# Mutating a minibinder against an archaeal methyltransferase type 11 domain-containing protein

Target sequence: MPTTRVKRASGSNGKGKSKDSVRSLISSELSYLKKVQILLLGDSKIIAKLARYFYSNDSKARLTILSFGRKELLEAVDATSRFGGIRYAYSKDIYTGLPEGEFGLIVCHGTFDRIGNNKSISILKELYRILKPNGIVIIIGDSIDYLYKHYNKSNFSSCDMVEGKGLRYLKLVKVNDISLLPQ

Starting binder: MPRFRFNDDGSLTLTTDRGTVLRLTPDGRLSMSIPDDAPSNFWFPTDPPGRLSRREMRRRLLRYAEALEQ

Predicted structure:
């Protein structure tokens, strides 16, 4: 069996639950990273809130927003371009053309809900390719139960379902390649 | 040859021969229209926030259009 388990997030204080939970999640994942390349995918309103958070915190993070359709690209640019310093990537295909090992953090909000299950594993494989070793993918949305069951068909070997009041998400980690043993 | 138009609201519009249309406001908001046959797998950076002069809007629009049409 793959090493899958359910982790329970610490209890929230019960106020501003979904917004505070996403912000808290991202802050905890970034607390130890410097000069992190961050990839954002998903609903333009959520992407704009995340972009504002990173802009306001001077995290030295560099943001890329990936869109899989022309309409999605136009909406993302309209929602976020005033923050400045954001890279916009557009792909008609599952292969993104983004550099291998580029990103320390990838956040997907609703992306997998829109694309459907039949392409989900292929997208996970592409996210694995562009993710740094020890990099993290956070997936938020209704499709996470399917991904949790089937992630082992991708290259990911680490996947945790995290639950707390008001927030369920998957956390996938690109574990170091152990095939290269120390001499 | 790309064509610029200064708009009444202070924004600047660039239209390219390939049909890309970009509009940039002095506060840095970008809107765009790209042709259906535009290349895929491209990316471009926007620039730091701040109030933009017409010269700076022009410079940024040219760079964005170049990236979108490669």
């Amino acid at each position: 069996m793959p090493t899958t388990r359910v982790k329970r997030a610490s209890g929230s204080n019960g106020k501003g639950k979904s917004k505070d939970s996403v912000r808290s999640l991202i802050s905890s994942e970034l607390s130890y990273l410097k000069k992190v390349q961050i990839l954002l995918l998903g609903d333009s309103k959520i992407i704009a809130k995340l972009a504002r958070y990173f802009y306001s915190n001077d995290s030295k993070a560099r943001l890329t927003i990936l869109s899989f359709g022309r309409k999605e690209l136009l909406e993302a640019v309209d929602a976020t371009s005033r923050f400045g310093g954001i890279r916009y990537a557009y792909s008609k295909d599952i292969y993104t053309g983004l550099p291998e090992g580029e990103f320390g953090l990838i956040v997907c909000h609703g992306t997998f809900d829109r694309i459907g299950n039949n392409k989900s594993i292929s997208i996970l494989k592409e996210l694995y390719r562009i993710l740094k070793p020890n990099g993290i993918v956070i997936i938020i949305g209704d499709s996470i139960d399917y991904l949790y069951k089937h992630y082992n068909k991708s290259n990911f070997s680490s996947c945790d379902m995290v639950e707390g009041k008001g927030l369920r998400y998957l956390k996938l980690v690109k574990v170091n390649d152990i095939s290269l043993l120390p001499q | 040859m790309p064509r610029f138009r200064f708009n009444d609201d202070g924004s600047l519009t660039l239209t390219t021969d390939r049909g890309t249309v970009l509009r940039l406001t002095p506060d840095g908001r970008l809107s765009m229209s790209i042709p259906d046959d535009a290349p895929s797998n491209f990316w471009f950076p926007t620039d730091p926030p701040g109030r933009l002069s017409r010269r700076e809007m022009r410079r940024r629009l040219l760079r964005y259009a170049e990236a979108l049409e490669q």

All structures and binding effects here come from computer prediction, not laboratory measurement.

## Step 1: P48->A

The binder's loop residue P48 grazes target G84 and G85. Introduce alanine and what you get is an improvement in predicted binding, making this the best design so far.

A48 only brushes G85, but binder S40 gains a backbone hydrogen bond with target K92. Removing the rigid proline may let the chain settle more comfortably.

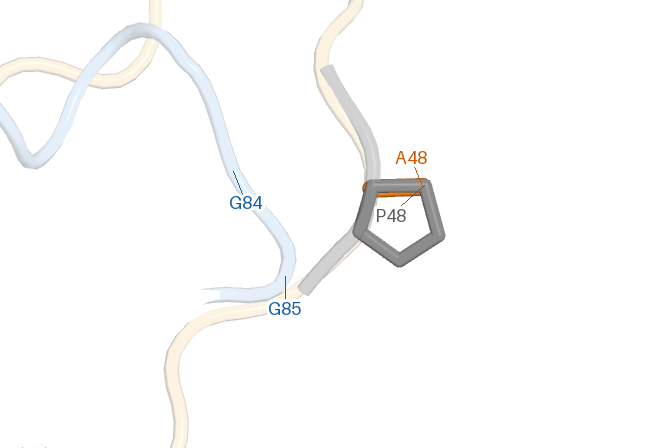
P48->A near target G84 and G85, with the old side chain gray, the new one orange and target residues blue. Here and below, any dashes link polar atoms that lie close in one sampled model; a bond that most other predictions lack is treated as absent in the text.

## Step 2: D37->P

Binder D37, in a loop, lightly touches target K92. The short version for proline here: likely worse binding, so D37 stays.

P37 makes the same faint contact. Lost charge or a stiffer loop could be responsible, but the contacts don't say.

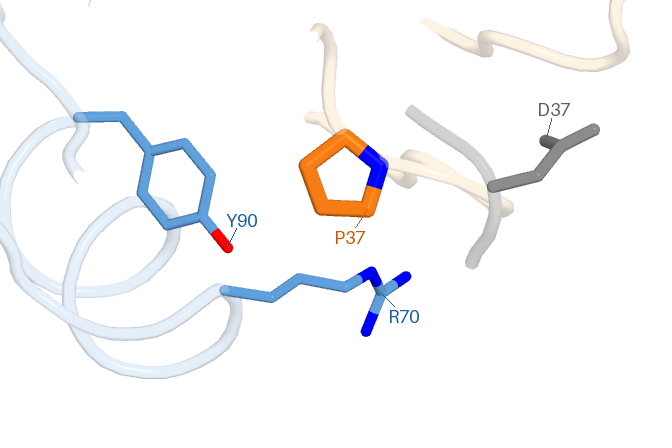
D37->P near target R70 and Y90, with the old binder overlaid on the new pose.

## Step 3: F42->L

The binder's F42 rests against target L73 and Y90, and its strand pairs with the Y90 backbone. With leucine installed, the design is predicted to be an inferior binder and is set aside.

L42 keeps the backbone pairing but loses the side-chain packing, suggesting that this spot needs a ring's reach. Binder S40 and T46 also lose hydrogen bonds, although binder R29 gains a salt bridge with target D78.

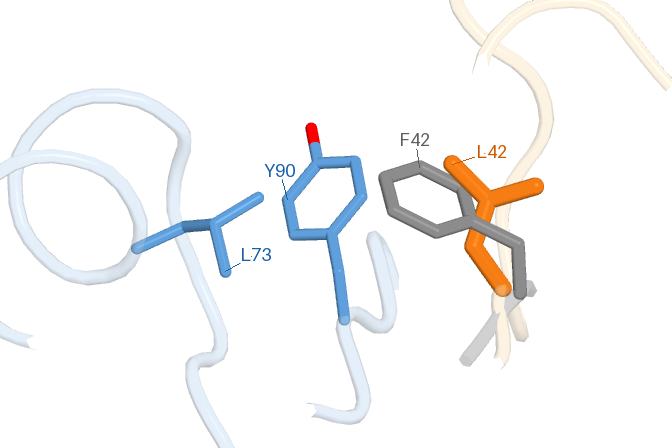
F42->L beside target L73 and Y90.

## Step 4: P39->I

Binder P39 sits in a loop, skimming target Y90 and K92. The predicted effect of isoleucine is strongly detrimental, and P39 remains.

The variant cannot be placed reliably on the target. Proline may matter here for shaping the loop that leads into the pairing strand.

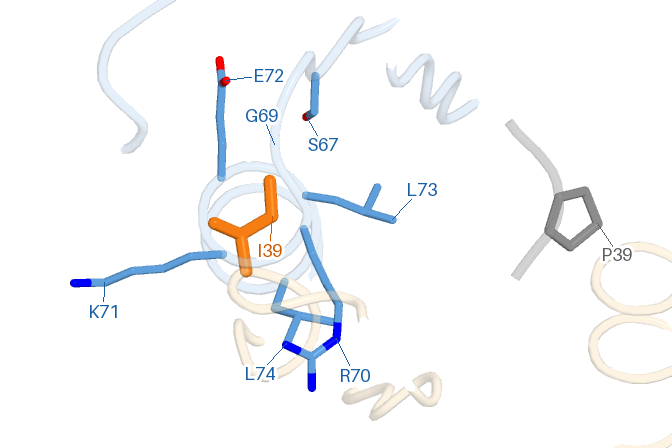
P39->I overlaid on the earlier design's pose, with target residues including R70, L73 and L74.

## Step 5: T16->S

T16, on the binder's second strand, has no consistent contact with the target. Swap in serine and predicted binding declines, so threonine stays.

S16 makes no lasting contact either, yet the bond between binder S40 and target K92 disappears. Threonine favors strands more than serine does, so it may help support the fold.

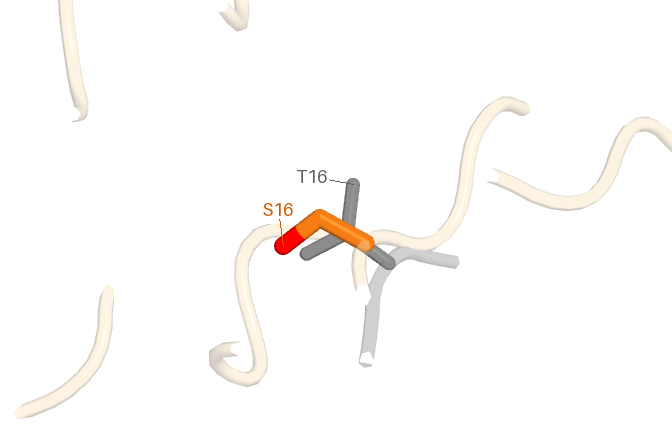
T16->S, with no target residue near enough to draw.

## Step 6: L30->F/F44->I

Binder L30 lies against target V77, and its backbone hydrogen-bonds to target S81. Binder F44, on another strand, meets target Y88 with both backbone and side chain. The short version: likely much worse binding, and neither mutation is kept.

No dependable pose emerges. Both positions stay hydrophobic, so shape may matter, but either change could be at fault.

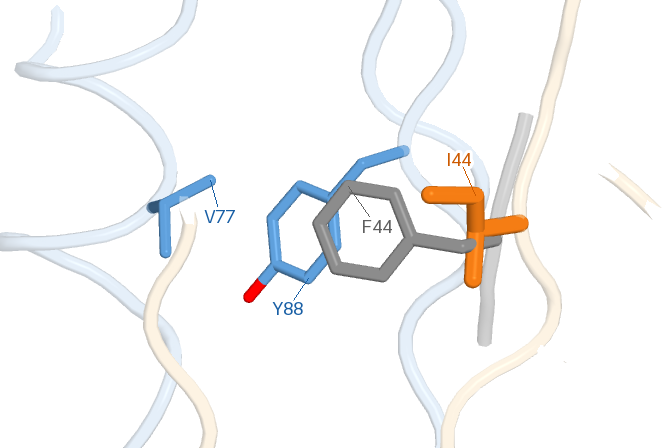
F44->I beside target V77 and Y88.

## Step 7: L30->M/I34->K

This step pairs binder L30, next to target V77 and S81, with the loop residue I34, whose backbone hydrogen-bonds to target R70. With both mutations installed, the design is predicted to be a far inferior binder and is dropped.

Its placement is uncertain. Lysine could be repelled by R70, though the methionine's part can't be separated out.

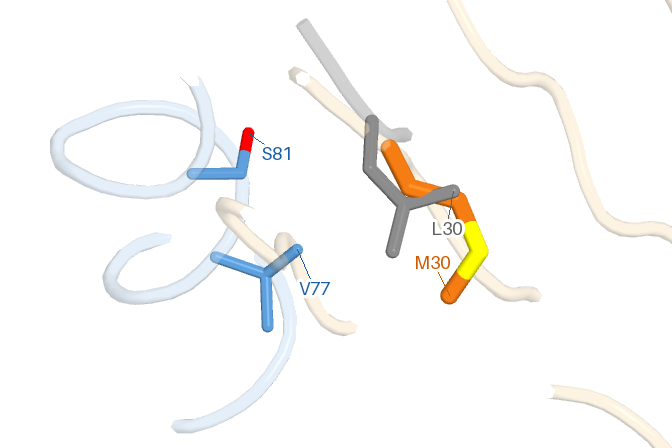
L30->M overlaid on the earlier design's pose, beside target V77 and S81.

## Step 8: P39->A/D47->P

Binder P39 lightly contacts target Y90 and K92, while binder D47, in another loop, shares a backbone hydrogen bond with target G85. The predicted effect is severely detrimental, so both stay as they were.

The model finds no convincing arrangement. Losing P39 may again disturb its loop, and a proline at 47 restricts the backbone and cannot donate a hydrogen bond.

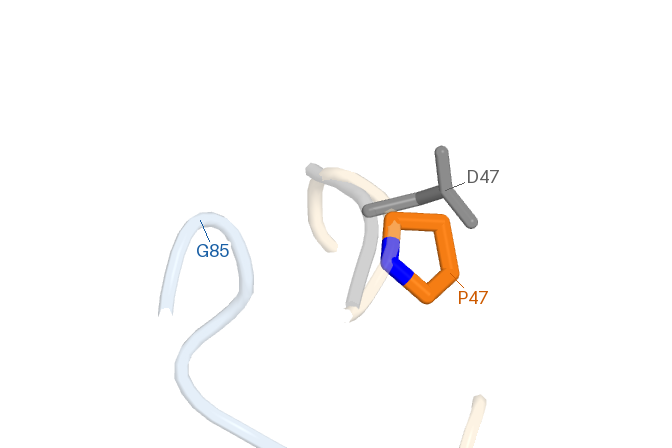
D47->P beside target G85.

## Step 9: D27->T/F44->S

The binder's loop residue D27 grazes target R82, and its F44 lies along target Y88. Make both changes and you get a steep decline in predicted binding, so neither carries forward.

Again the pose is unreliable. Serine gives up a broad hydrophobic surface and threonine removes a negative charge near an arginine, and either could contribute.

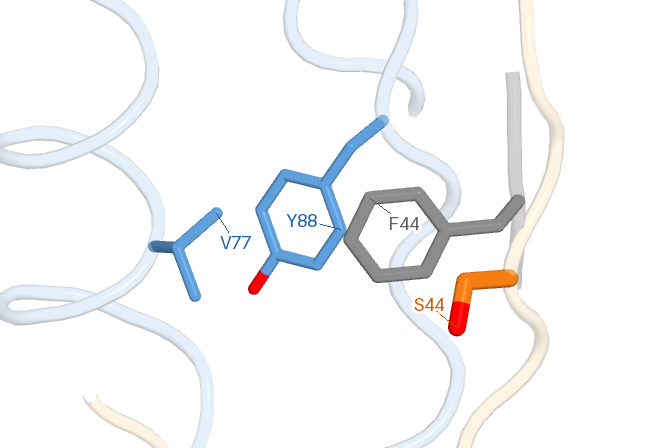
F44->S beside target V77 and Y88.

## Step 10: N41->R

N41, on the binder's pairing strand, touches and hydrogen-bonds to target S91. The short version for arginine: likely much better binding. This becomes the best design so far.

R41 stretches along target S91, Y95 and T96, forms a salt bridge with D93 and hydrogen-bonds to the Y95 backbone. Its length and charge seem to suit a loop that asparagine hardly reaches. Binder W43 also settles against target G97 and L98, while binder A38 loses its bond to target K92.

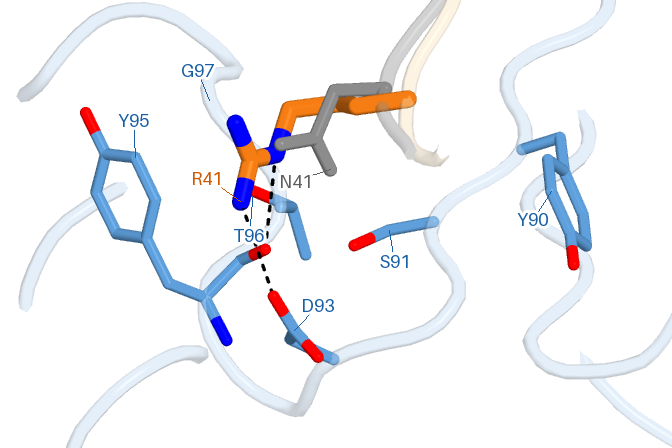
N41->R among target S91, D93, Y95 and T96.

## Step 11: D27->E/R41->L

Binder D27 brushes target R82, and binder R41 engages the target loop around D93. With these mutations installed, expect a far inferior binder, which leaves the step 10 design in place.

E27 still only brushes R82. L41 shows just a backbone bond with target Y90, and binder I34, S40 and F42 lose hydrogen bonds. Losing arginine's polar contacts is the likelier cause, though it isn't tested alone.

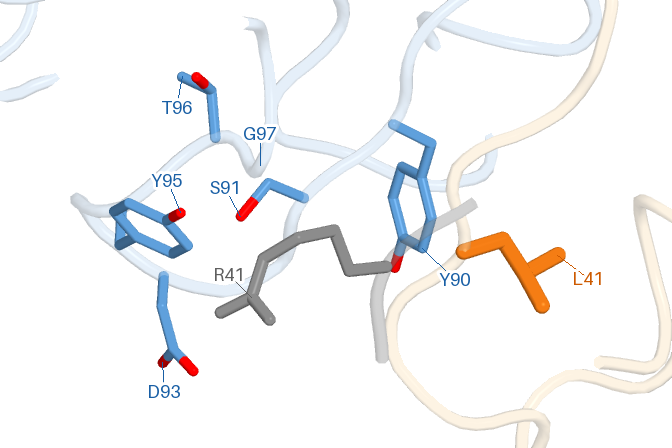
R41->L among target S91, D93, Y95 and T96.

## Step 12: I34->S/R41->N

Binder I34 holds target R70 through its backbone, while binder R41 bridges to target D93. The predicted effect is sharply detrimental, and both mutations are discarded.

There is no trustworthy pose. This sequence differs from the well-placed step 1 design only by I34->S, which suggests that isoleucine's bulk helps position its loop.

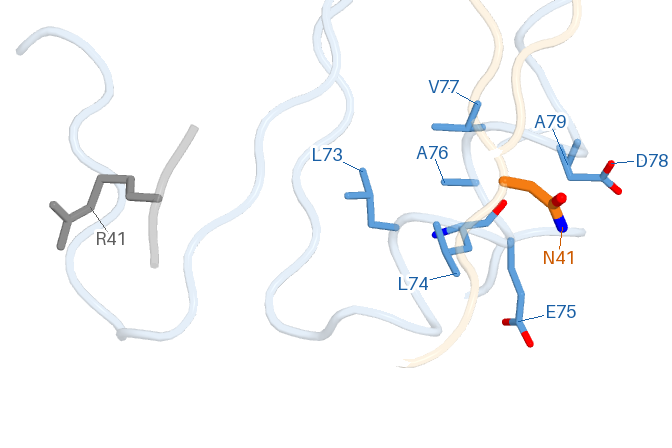
R41->N overlaid on the earlier design's pose, with target residues including L73, V77 and D78.

## Step 13: A38->R/F42->Y

The binder's loop residue A38 skims target R70, and its F42 nestles against target L73 and Y90. Introduce this pair and predicted binding drops steeply, so neither is retained.

Y42 keeps phenylalanine's contacts and R38 now leans on R70, so no lost contact explains the result. The neighboring positive charges or the added hydroxyl might be costly.

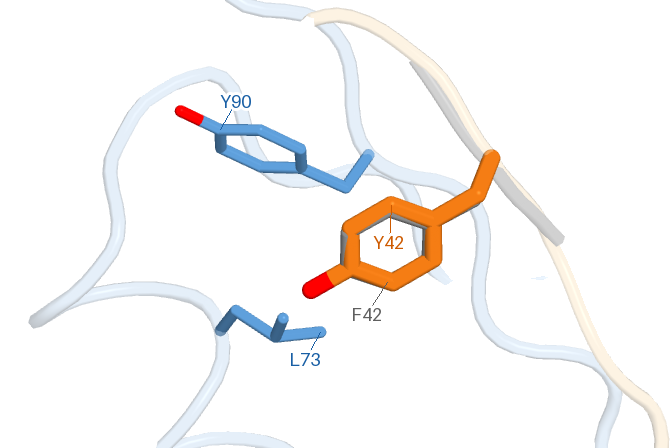
F42->Y beside target L73 and Y90.

## Step 14: S40->N

Binder S40, in a loop, rests against target K92 and shares a backbone hydrogen bond with it. The short version for asparagine: likely no real change, and S40 stays.

N40 preserves both interactions, as might be expected where the backbone supplies the bond. Binder T46 loses hydrogen bonds to target G85 and I86, at little apparent cost.

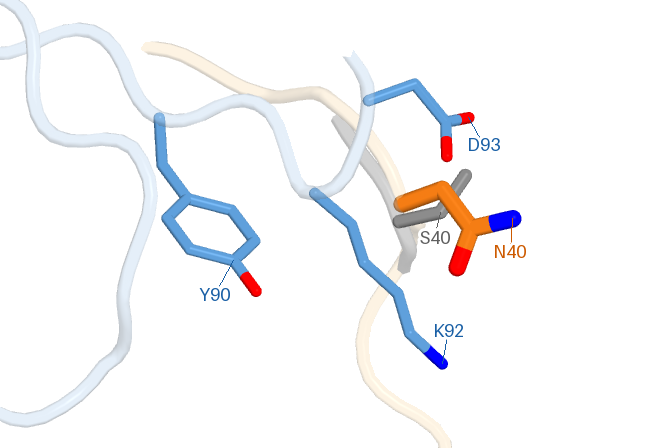
S40->N near target Y90, K92 and D93.

## Step 15: S31->R/W43->V

Both sites lie on binder strands: S31 has no persistent target contact, while W43 covers target A89, G97 and L98. With these mutations installed, the design is predicted to be a superior binder and becomes the best so far.

R31 forms a salt bridge with target D78, and the smaller V43 sits against target R87 and A89. The charge pairing and valine's preference for strands could each help.

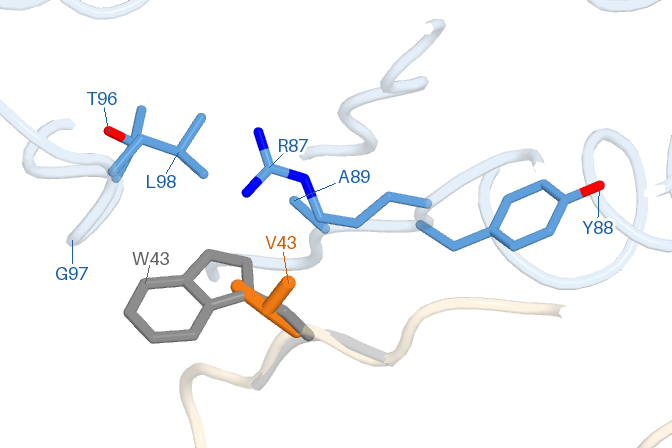
W43->V near target R87, A89, G97 and L98.

## Step 16: M32->L/P45->E

Binder M32 contacts the target helix at L73, L74 and V77, while binder P45, on the pairing strand, grazes target I86 and R87. The predicted effect is favorable, and both mutations are kept.

L32 retains L74 and V77. E45 forms a salt bridge with target R62 and lies against R87, and binder T46 gains a backbone bond with target G85. Glutamate plausibly suits this positive patch, though leucine may contribute too.

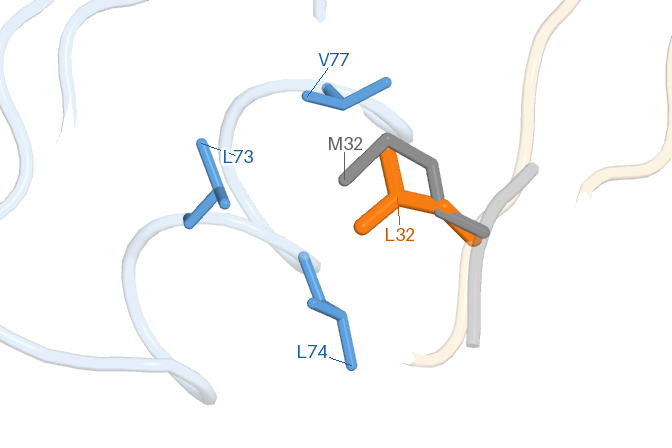
M32->L beside target L73, L74 and V77.

## What this target wants

The step 16 design is the best overall, with a confidently modelled interface and far better predicted binding than the start. It carries S31->R/M32->L/N41->R/W43->V/P45->E/P48->A.

Final binder: MPRFRFNDDGSLTLTTDRGTVLRLTPDGRLRLSIPDDAPSRFVFETDAPGRLSRREMRRRLLRYAEALEQ

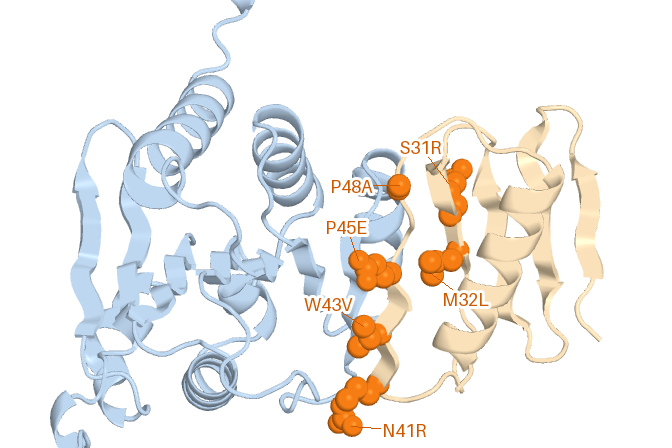
The final complex, with the target pale blue, the binder pale orange and the mutated side chains as orange spheres.

The predictions favor a binder strand that pairs with the target backbone at Y88 and Y90, flanked by loop hydrogen bonds to target G85, I86 and K92. Phenylalanines at binder 42 and 44 supply packing, and valine suffices at 43. Binder L30 and L32 cover the target helix around L74 and V77, with binder I34 beside target R70.

Around that core, they favor complementary charges. The clearest case is binder R41 reaching target D93. Binder R31 against target D78 and binder E45 against target R62 fit the pattern, though each arrives with another mutation.

They argue against shrinking binder F42 or I34, adding proline at 37, or casually replacing P39 and T16, which seem to matter despite little or no target contact. Binder position 48 does better with alanine than proline. Changes to binder L30 or F44 and a positive charge at 34 or 38 also look risky, but that evidence comes only from paired mutations.